# Side-chain replacements in a minibinder against a Flammeovirga thioredoxin-fold protein

The target is a thioredoxin fold domain-containing protein from Flammeovirga. Its binding site combines a helical surface with neighbouring, largely nonpolar loops.

Target sequence: MFTLPTKLIQLRNNNHLREILDNNQKVILDFSTDWCPPCRVMEGTIANLTFELEGKAIVVKVDPEKFKDIADQYKIKGIPYFVGVVDNIESGRAHGIVPIQQLKNMINE

Starting binder, 79 residues: GDDDSEDEAFYEMLYNYMQYLFRQLSYDPRTGRYRELTEEERREFEEIFEDFRRRNNRDVDEFVERLERAVERIRARRQ

Modelled complex:
């Protein structure tokens, strides 16, 4: 039964992003909103991703409407958008409805 | 060709979303209880998915809207 509580981290503020990047070798940024239908389609994939990456990488949801400065920094165009970061260096990105292995590949998982 | 492979991947993602919704509906976070949806409860969702696949309908907004209406009906019955 799938009930283990691997929760998707919600970005709280800019300092929180720095903390995540500084304390975790592998990070996936999930630029998405709750109202976006393709983002809704990706909810299951992101839940599975977060579970499979437990102990290996951190997945963090970034609301690009709330964090426009961060979205601009990563040049996000359209959502959902996913950016892999390894050792504080962008390692890959993906856009839209994509399979879980493509997301893992962004961070060599 | 390439279009066939991309179509299969796209509809697999929609199918995965439908399955995710089944898990969400089956689980009551207040009590921790799990009750799978019955075949009758799943039927409306599966008919929507089959219709989209059969028609090669790629309108994600419509798909999400129709599935979420079905979710609302299930939640109302399980209240």
């Amino acid at each position: 039964m799938f009930t283990l509580p691997t929760k998707l981290i919600q970005l709280r503020n800019n300092n929180h992003l720095r903390e995540i990047l500084d304390n975790n070798q592998k990070v996936i940024l999930d630029f998405s909103t709750d109202w976006c239908p393709p983002c809704r389609v990706m909810e299951g994939t992101i839940a599975n991703l977060t579970f499979e990456l437990e102990g290996k990488a951190i997945v963090v949801k970034v609301d690009p409407e709330k964090f426009k400065d961060i979205a601009d920094q990563y040049k996000i165009k359209g959502i959902p958008y996913f950016v892999g970061v390894v050792d504080n260096i962008e390692s890959g990105r993906a856009h839209g409805i994509v399979p879980i292995q493509q997301l893992k590949n962004m961070i060599n998982e | 060709g390439d279009d066939d492979s991309e179509d299969e991947a796209f509809y697999e993602m929609l199918y995965n979303y439908m399955q995710y919704l089944f898990r969400q509906l089956s689980y009551d976070p207040r009590t921790g209880r799990y009750r799978e949806l019955t075949e009758e409860e799943r039927r409306e969702f599966e008919e929507i998915f089959e219709d989209f696949r059969r028609r090669n309908n790629r309108d994600v907004d419509e798909f999400v809207e129709r599935l979420e209406r079905a979710v609302e009906r299930i939640r109302a019955r399980r209240q």

Target residues are always labelled as such below; all others belong to the binder. On the binder's first helix, Met13 lies against target Thr45, Ile97, Val98 and Pro99, while Leu14, Tyr17 and Tyr20 together cover target Arg40, Val41, Glu43 and Gly44. On its third helix, Val60, Asp61 and Val64 gather around target Pro37, and Glu68 forms a salt bridge with target Arg40.

All structures and changes in binding here are computed, not measured. Each variant is made from the baseline, the best design so far, and compared with it.

## p.Tyr17Gln + p.Arg23Leu

If the binder carried these replacements, would its predicted binding get stronger?

Result: No, it is predicted to weaken sharply. Tyr17 rests against target Arg40 and Val41, whereas Arg23 only grazes target Phe2 and Asn48. The variant cannot be placed reliably on the target. Losing the ring's broad packing surface is the likelier cause, though neither replacement is tested alone.

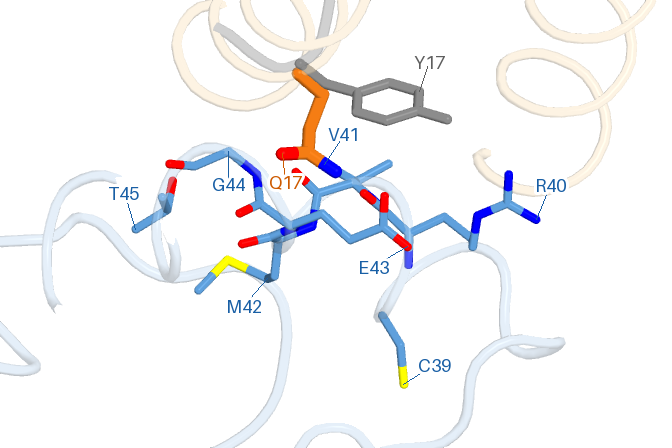
The p.Tyr17Gln replacement overlaid on the baseline pose near target Arg40 and Val41, with the old side chain gray, the new one orange and the target blue. The close-ups each come from a single predicted structure, whose polar contacts are dashed; the description keeps to bonds found in a majority of the models.

## p.Tyr20Glu + p.Arg23Gln

Is this variant predicted to be the better binder?

Result: No, predicted far worse. Tyr20 lies over target Glu43 and Gly44, where glycine leaves room for a flat ring. Glutamate removes that ring and may repel target Glu43. Arg23's marginal contacts are also at stake, and no dependable complex emerges.

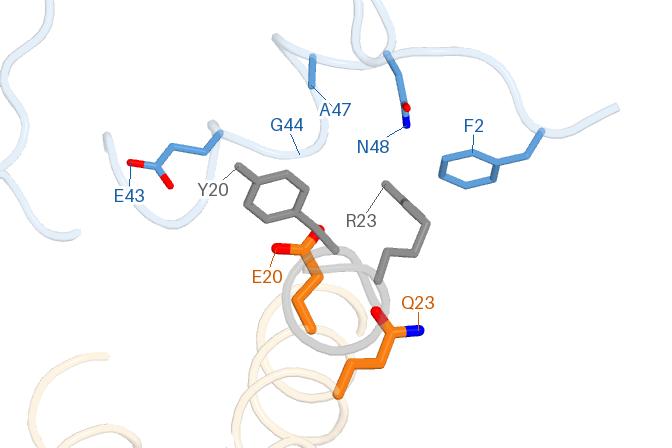
The p.Tyr20Glu + p.Arg23Gln replacements beside target Phe2, Glu43, Gly44 and Asn48.

## p.Tyr20Arg + p.Tyr27Trp

Does the modelled variant hold onto the target as well as before?

Result: No, it is predicted to hold on far less well. Arginine could in principle pair with target Glu43, yet no convincing binding mode appears, suggesting that charge cannot substitute for the Tyr20 ring. Enlarging loop residue Tyr27, which just brushes target Thr3, may also contribute.

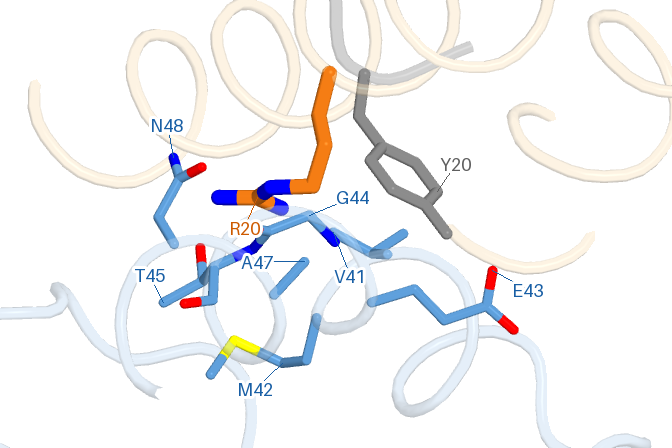
The p.Tyr20Arg replacement overlaid on the baseline pose near target Glu43, Gly44 and Ala47.

## p.Asp61Asn + p.Val64Ile

Is the predicted effect on affinity enhancing, neutral or detrimental?

Result: Detrimental, in the prediction. Asn61 still touches target Pro37 but lacks aspartate's charge, and Ile64 keeps target Pro37 and Arg40 while also reaching target Val41. Elsewhere, Phe10 gains target Ile97, and Asn16 gains target Gly44 and a hydrogen bond to target Thr45. However, Met13 loses target Pro99, and Val60 loses target Pro38 and Ile97. Those losses may outweigh the gains.

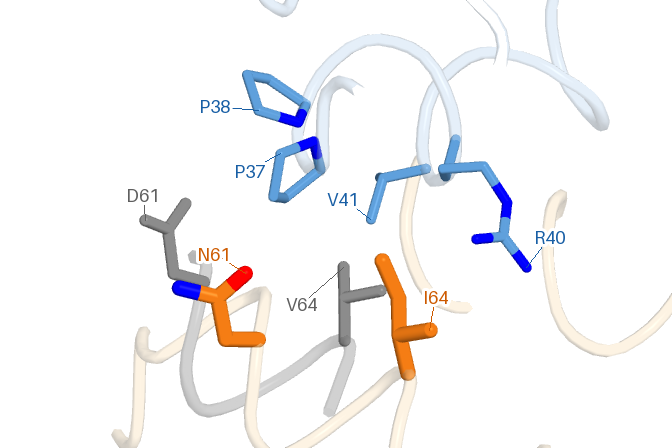
The p.Asp61Asn + p.Val64Ile replacements beside target Pro37, Pro38, Arg40 and Val41.

## p.Arg30Lys + p.Asp61Glu

With these replacements, would computed binding get stronger?

Result: Yes, it is predicted to strengthen, and this variant becomes the baseline. Loop position 30 makes no lasting target contact with either side chain. Glu61 keeps the contact with target Pro37 and carries the same charge on a longer arm, while Tyr27 now settles against target Leu4. That added packing may help, but neither replacement can be credited alone.

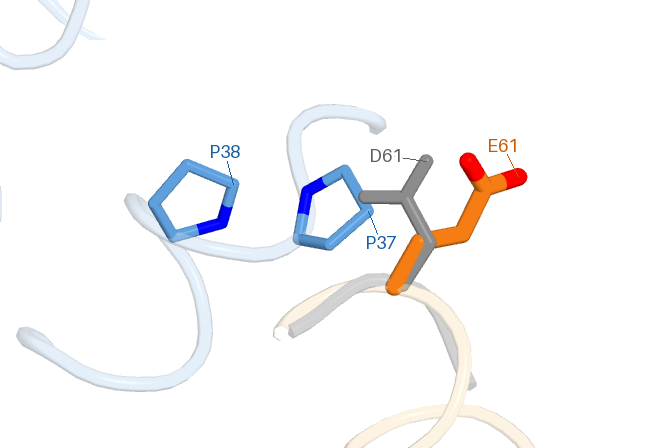
The p.Asp61Glu replacement beside target Pro37 and Pro38.

## p.Tyr17Leu + p.Tyr34Phe

Is this variant expected to bind better than the baseline?

Result: No, predicted much worse. The binder adopts a different pose. Position 17 leaves target Arg40 and Val41, and loop position 34 moves from target Met1 and Phe2 to target Gly44 and Ala47, with a backbone hydrogen bond to target Asn48. Hydrophobicity alone seems insufficient at position 17, although the missing Tyr34 hydroxyl could matter too.

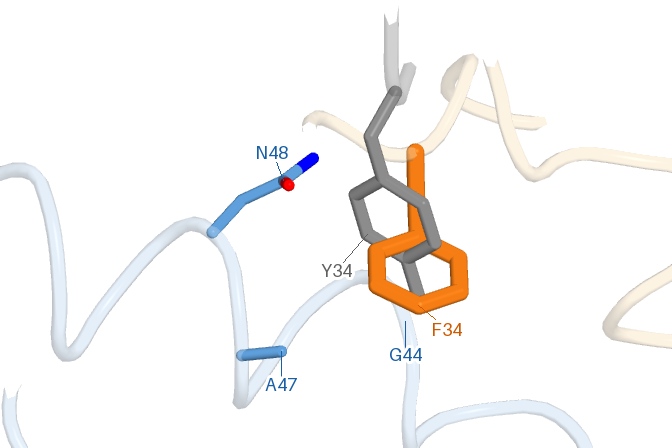
The p.Tyr34Phe replacement near target Gly44, Ala47 and Asn48, with the baseline binder overlaid on the variant's pose.

## p.Val60Trp + p.Val64Gln

Is this variant predicted to grip the target as well as before?

Result: No, its computed grip is far weaker. Val60 nestles among target Pro37, Pro38 and Ile97, and Val64 meets target Pro37 and Arg40. The variant has no trustworthy placement. Tryptophan probably crowds this patch, while glutamine brings a polar amide to largely nonpolar packing.

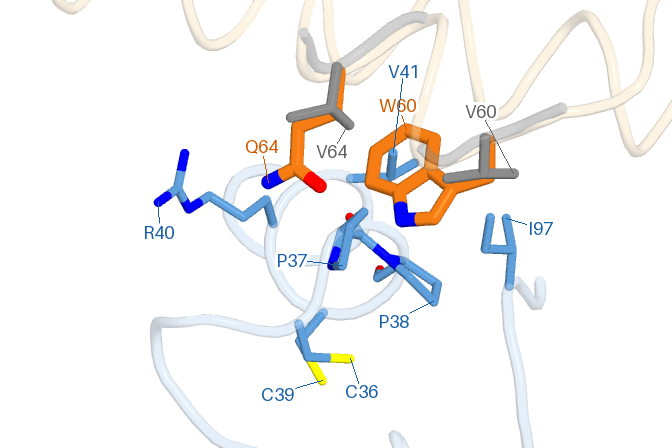
The p.Val60Trp + p.Val64Gln replacements overlaid on the baseline pose near target Pro37, Pro38, Arg40 and Ile97.

## p.Leu14Trp

How should the effect on modelled affinity be classified: enhancing, neutral or detrimental?

Result: Strongly detrimental, as modelled. Leu14 sits against target Val41, and this single replacement leaves the binder without a reliable pose. The large, rigid indole probably cannot fit the space that leucine occupies.

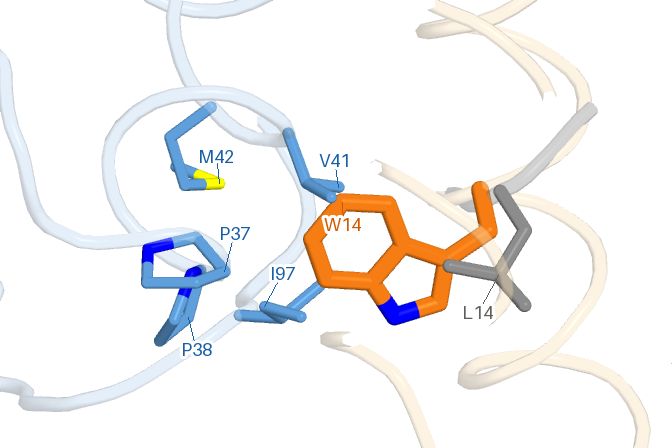
The p.Leu14Trp replacement overlaid on the baseline pose near target Pro38, Val41 and Ile97.

## p.Met13Phe + p.Arg23Leu

If the binder carried this pair, would its predicted binding strengthen?

Result: No, it is expected to weaken greatly. Flexible Met13 fits among target Met42, Thr45, Ile97, Val98 and Pro99, where a stiff ring may hold the surfaces apart. No credible complex is found. Arg23 only skims target Asn48, but its replacement cannot be excluded as a cause.

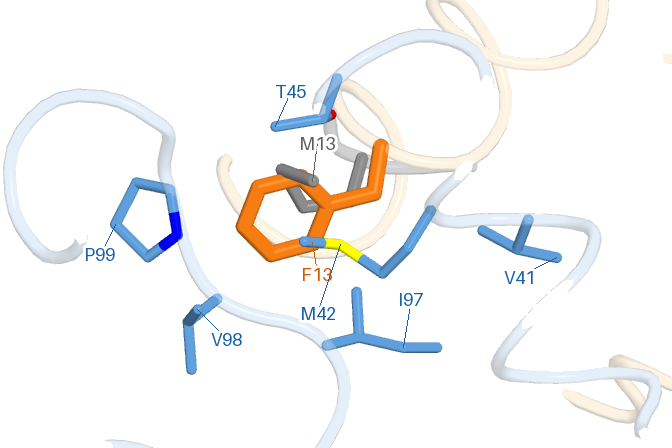
The p.Met13Phe replacement among target Met42, Thr45, Ile97, Val98 and Pro99.

## p.Glu61Arg

Is the p.Glu61Arg variant predicted to be the better binder?

Result: No, predicted far worse. Glu61 leans on target Pro37, and with arginine the binder's placement becomes uncertain. That contact alone does not explain the drop. A preference for negative charge, perhaps because target Arg40 lies in the same patch, would fit both this result and the Asn61 variant.

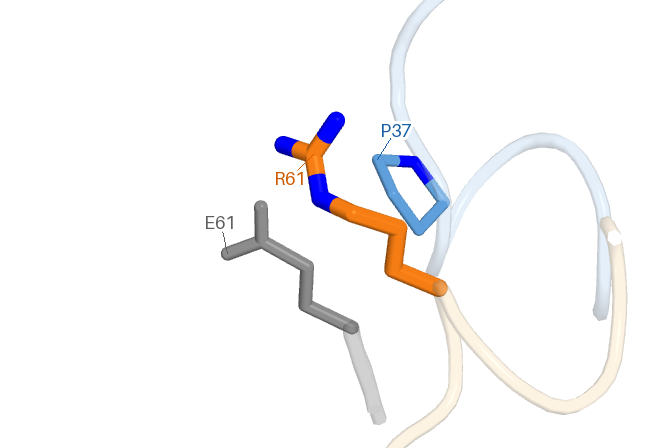
The p.Glu61Arg replacement beside target Pro37.

## p.Gln24Glu

In the prediction, does this variant hold on as well as before?

Result: Yes, and it is predicted to hold far better, so Glu24 joins the baseline. Neither side chain touches the target consistently, so contacts do not explain the gain. The new charge might influence the binder's own fold or act over a longer range.

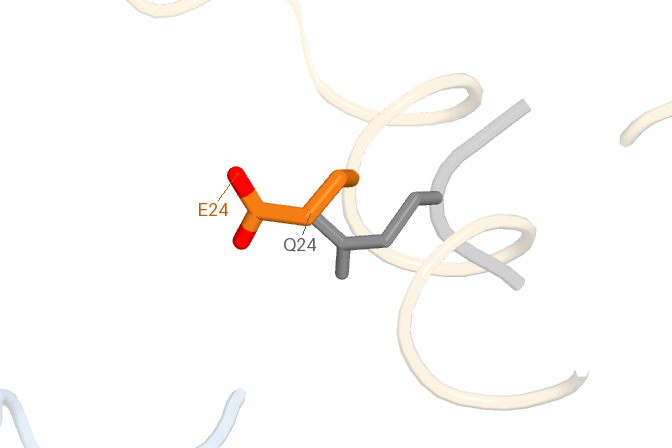
The p.Gln24Glu replacement, with no target residue close enough to draw.

## p.Tyr20His + p.Tyr34Leu

Is this pair enhancing, neutral or detrimental for computed affinity?

Result: Predicted to be strongly detrimental. His20 keeps target Glu43 and Gly44 but no longer reaches target Ala47, while Leu34 still meets target Phe2. Met13 loses target Met42, Tyr27 loses target Leu4, and Asn16 loses its hydrogen bond to target Thr45. The smaller ring may seat the helix less well, though Leu34 could share responsibility.

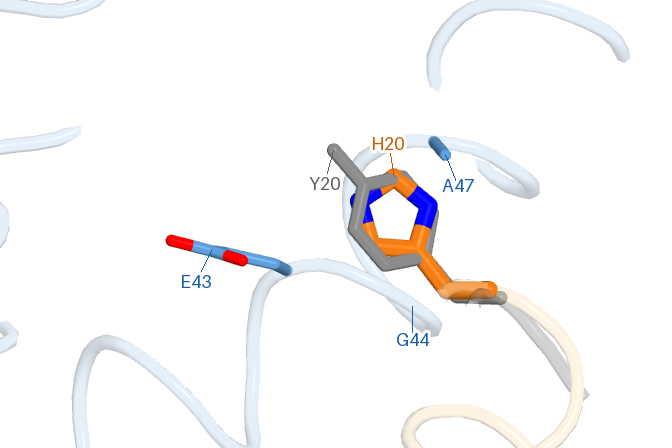
The p.Tyr20His replacement beside target Glu43, Gly44 and Ala47.

## p.Asn16Arg + p.Glu68Phe

Would these replacements make modelled binding stronger?

Result: No, modelled binding becomes much weaker. In the baseline, Asn16 touches target Gly44 and hydrogen-bonds to target Thr45, and Glu68 pairs with target Arg40. The variant finds no dependable pose. Phenylalanine cannot form the salt bridge, and arginine is probably too long to reproduce asparagine's bond.

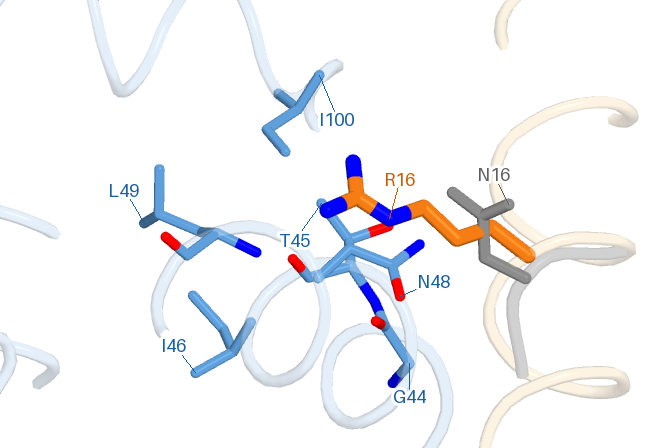
The p.Asn16Arg replacement overlaid on the baseline pose near target Gly44, Thr45 and Asn48.

## p.Leu25Val

Is the p.Leu25Val variant expected to be the better binder?

Result: No, predicted far worse. Leu25 has no persistent target contact, yet the variant cannot be positioned with confidence. Contacts offer no explanation. Valine branches close to the backbone and suits helices less well, so it may disturb the binder's fold.

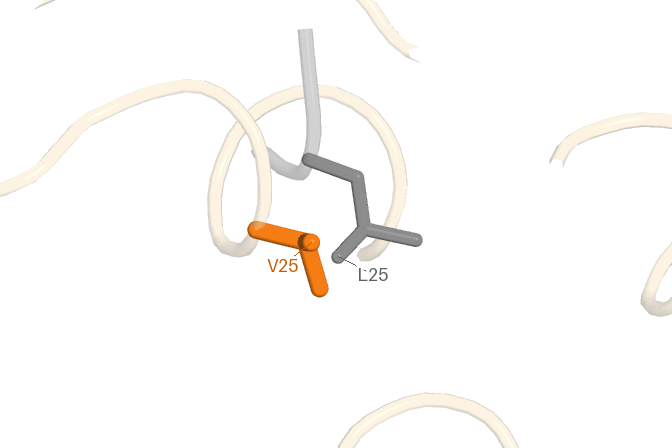
The p.Leu25Val replacement, with no target residue near enough to show.

## p.Met13Ala + p.Leu14Met

Is this variant expected to hold onto the target as well as before?

Result: Yes, it is predicted to hold even better, and it becomes the baseline. Met13's packing against target Met42, Ile97, Val98 and Pro99 gives way to glancing contacts from Ala13, and Met14 touches target Val41 more lightly than leucine. Val64 also loses target Pro37. In exchange, Ala9 gains target Val98 and Pro99, and Glu12 gains target Pro99. Less bulk at position 13 may let the helix approach this target loop, but the two replacements are not separated.

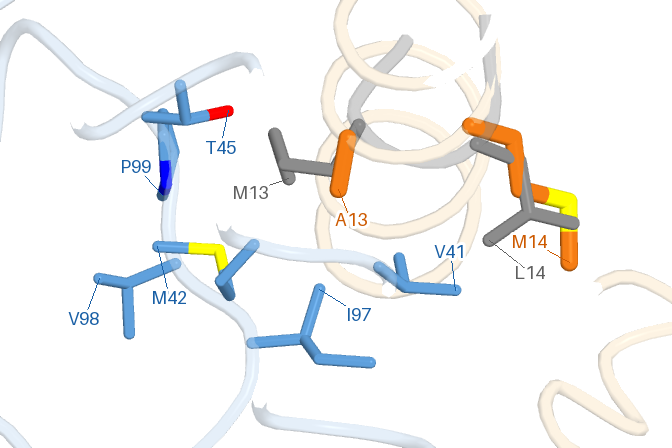
The p.Met13Ala + p.Leu14Met replacements near target Val41, Met42, Ile97, Val98 and Pro99.

## p.Tyr17Ile + p.Tyr20Arg

Is the expected effect on affinity enhancing, neutral or detrimental?

Result: Severely detrimental, by prediction. In the baseline, the two tyrosines cover target Arg40, Val41, Glu43, Gly44 and Ala47. The variant sits differently, with neither new side chain in steady contact. As earlier variants suggest, these rings probably anchor the binder along the target helix.

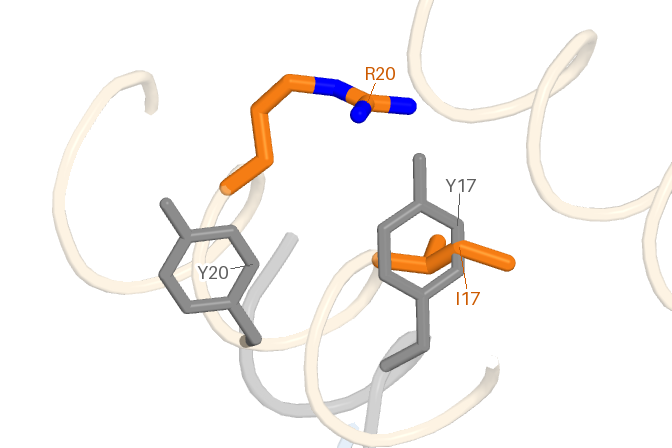
The p.Tyr17Ile + p.Tyr20Arg replacements, with the baseline binder overlaid on the variant's pose and no target residue close enough to draw.

## What the predictions favor

The best design carries p.Met13Ala + p.Leu14Met + p.Gln24Glu + p.Arg30Lys + p.Asp61Glu. It is predicted to bind far better than the starting binder, with a confidently modelled interface.

Final sequence: GDDDSEDEAFYEAMYNYMQYLFRELSYDPKTGRYRELTEEERREFEEIFEDFRRRNNRDVEEFVERLERAVERIRARRQ

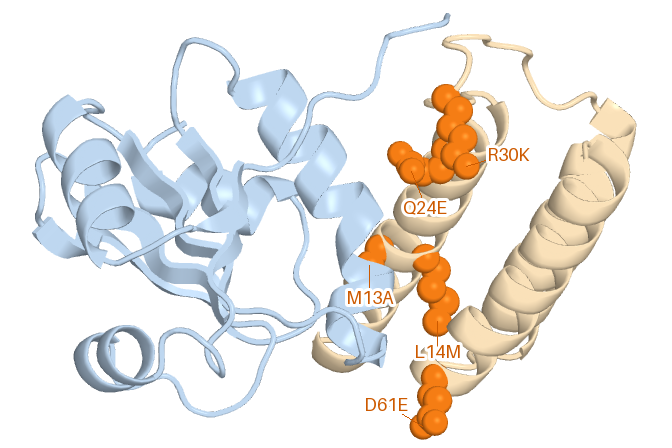
The final complex, with the target pale blue, the binder pale orange and side chains that differ from the start as orange spheres.

Along the target helix, the predictions favor tyrosines at binder positions 17 and 20; every variant that replaces either fares far worse, though always with a second replacement present. Compact Val60 and Val64, together with Phe63, suit the patch from target Pro37 to Val41. Ala9, Phe10 and Glu12 cover target Ile97 to Pro99, an arrangement seen with small Ala13 and flexible Met14.

Polar contacts complete the interface. Glu12 hydrogen-bonds to the backbone of target Ile100, Asn16 to target Thr45 and Arg23 to target Asn48, while Glu68 forms the salt bridge with target Arg40. An acidic side chain appears preferable at position 61.

The predictions argue against bulky aromatics at position 14 and probably at 13 and 60, arginine at 61, and replacing Asn16 and Glu68 together. They also strongly favor Glu24 over glutamine and Leu25 over valine, so positions without steady target contact deserve attention too.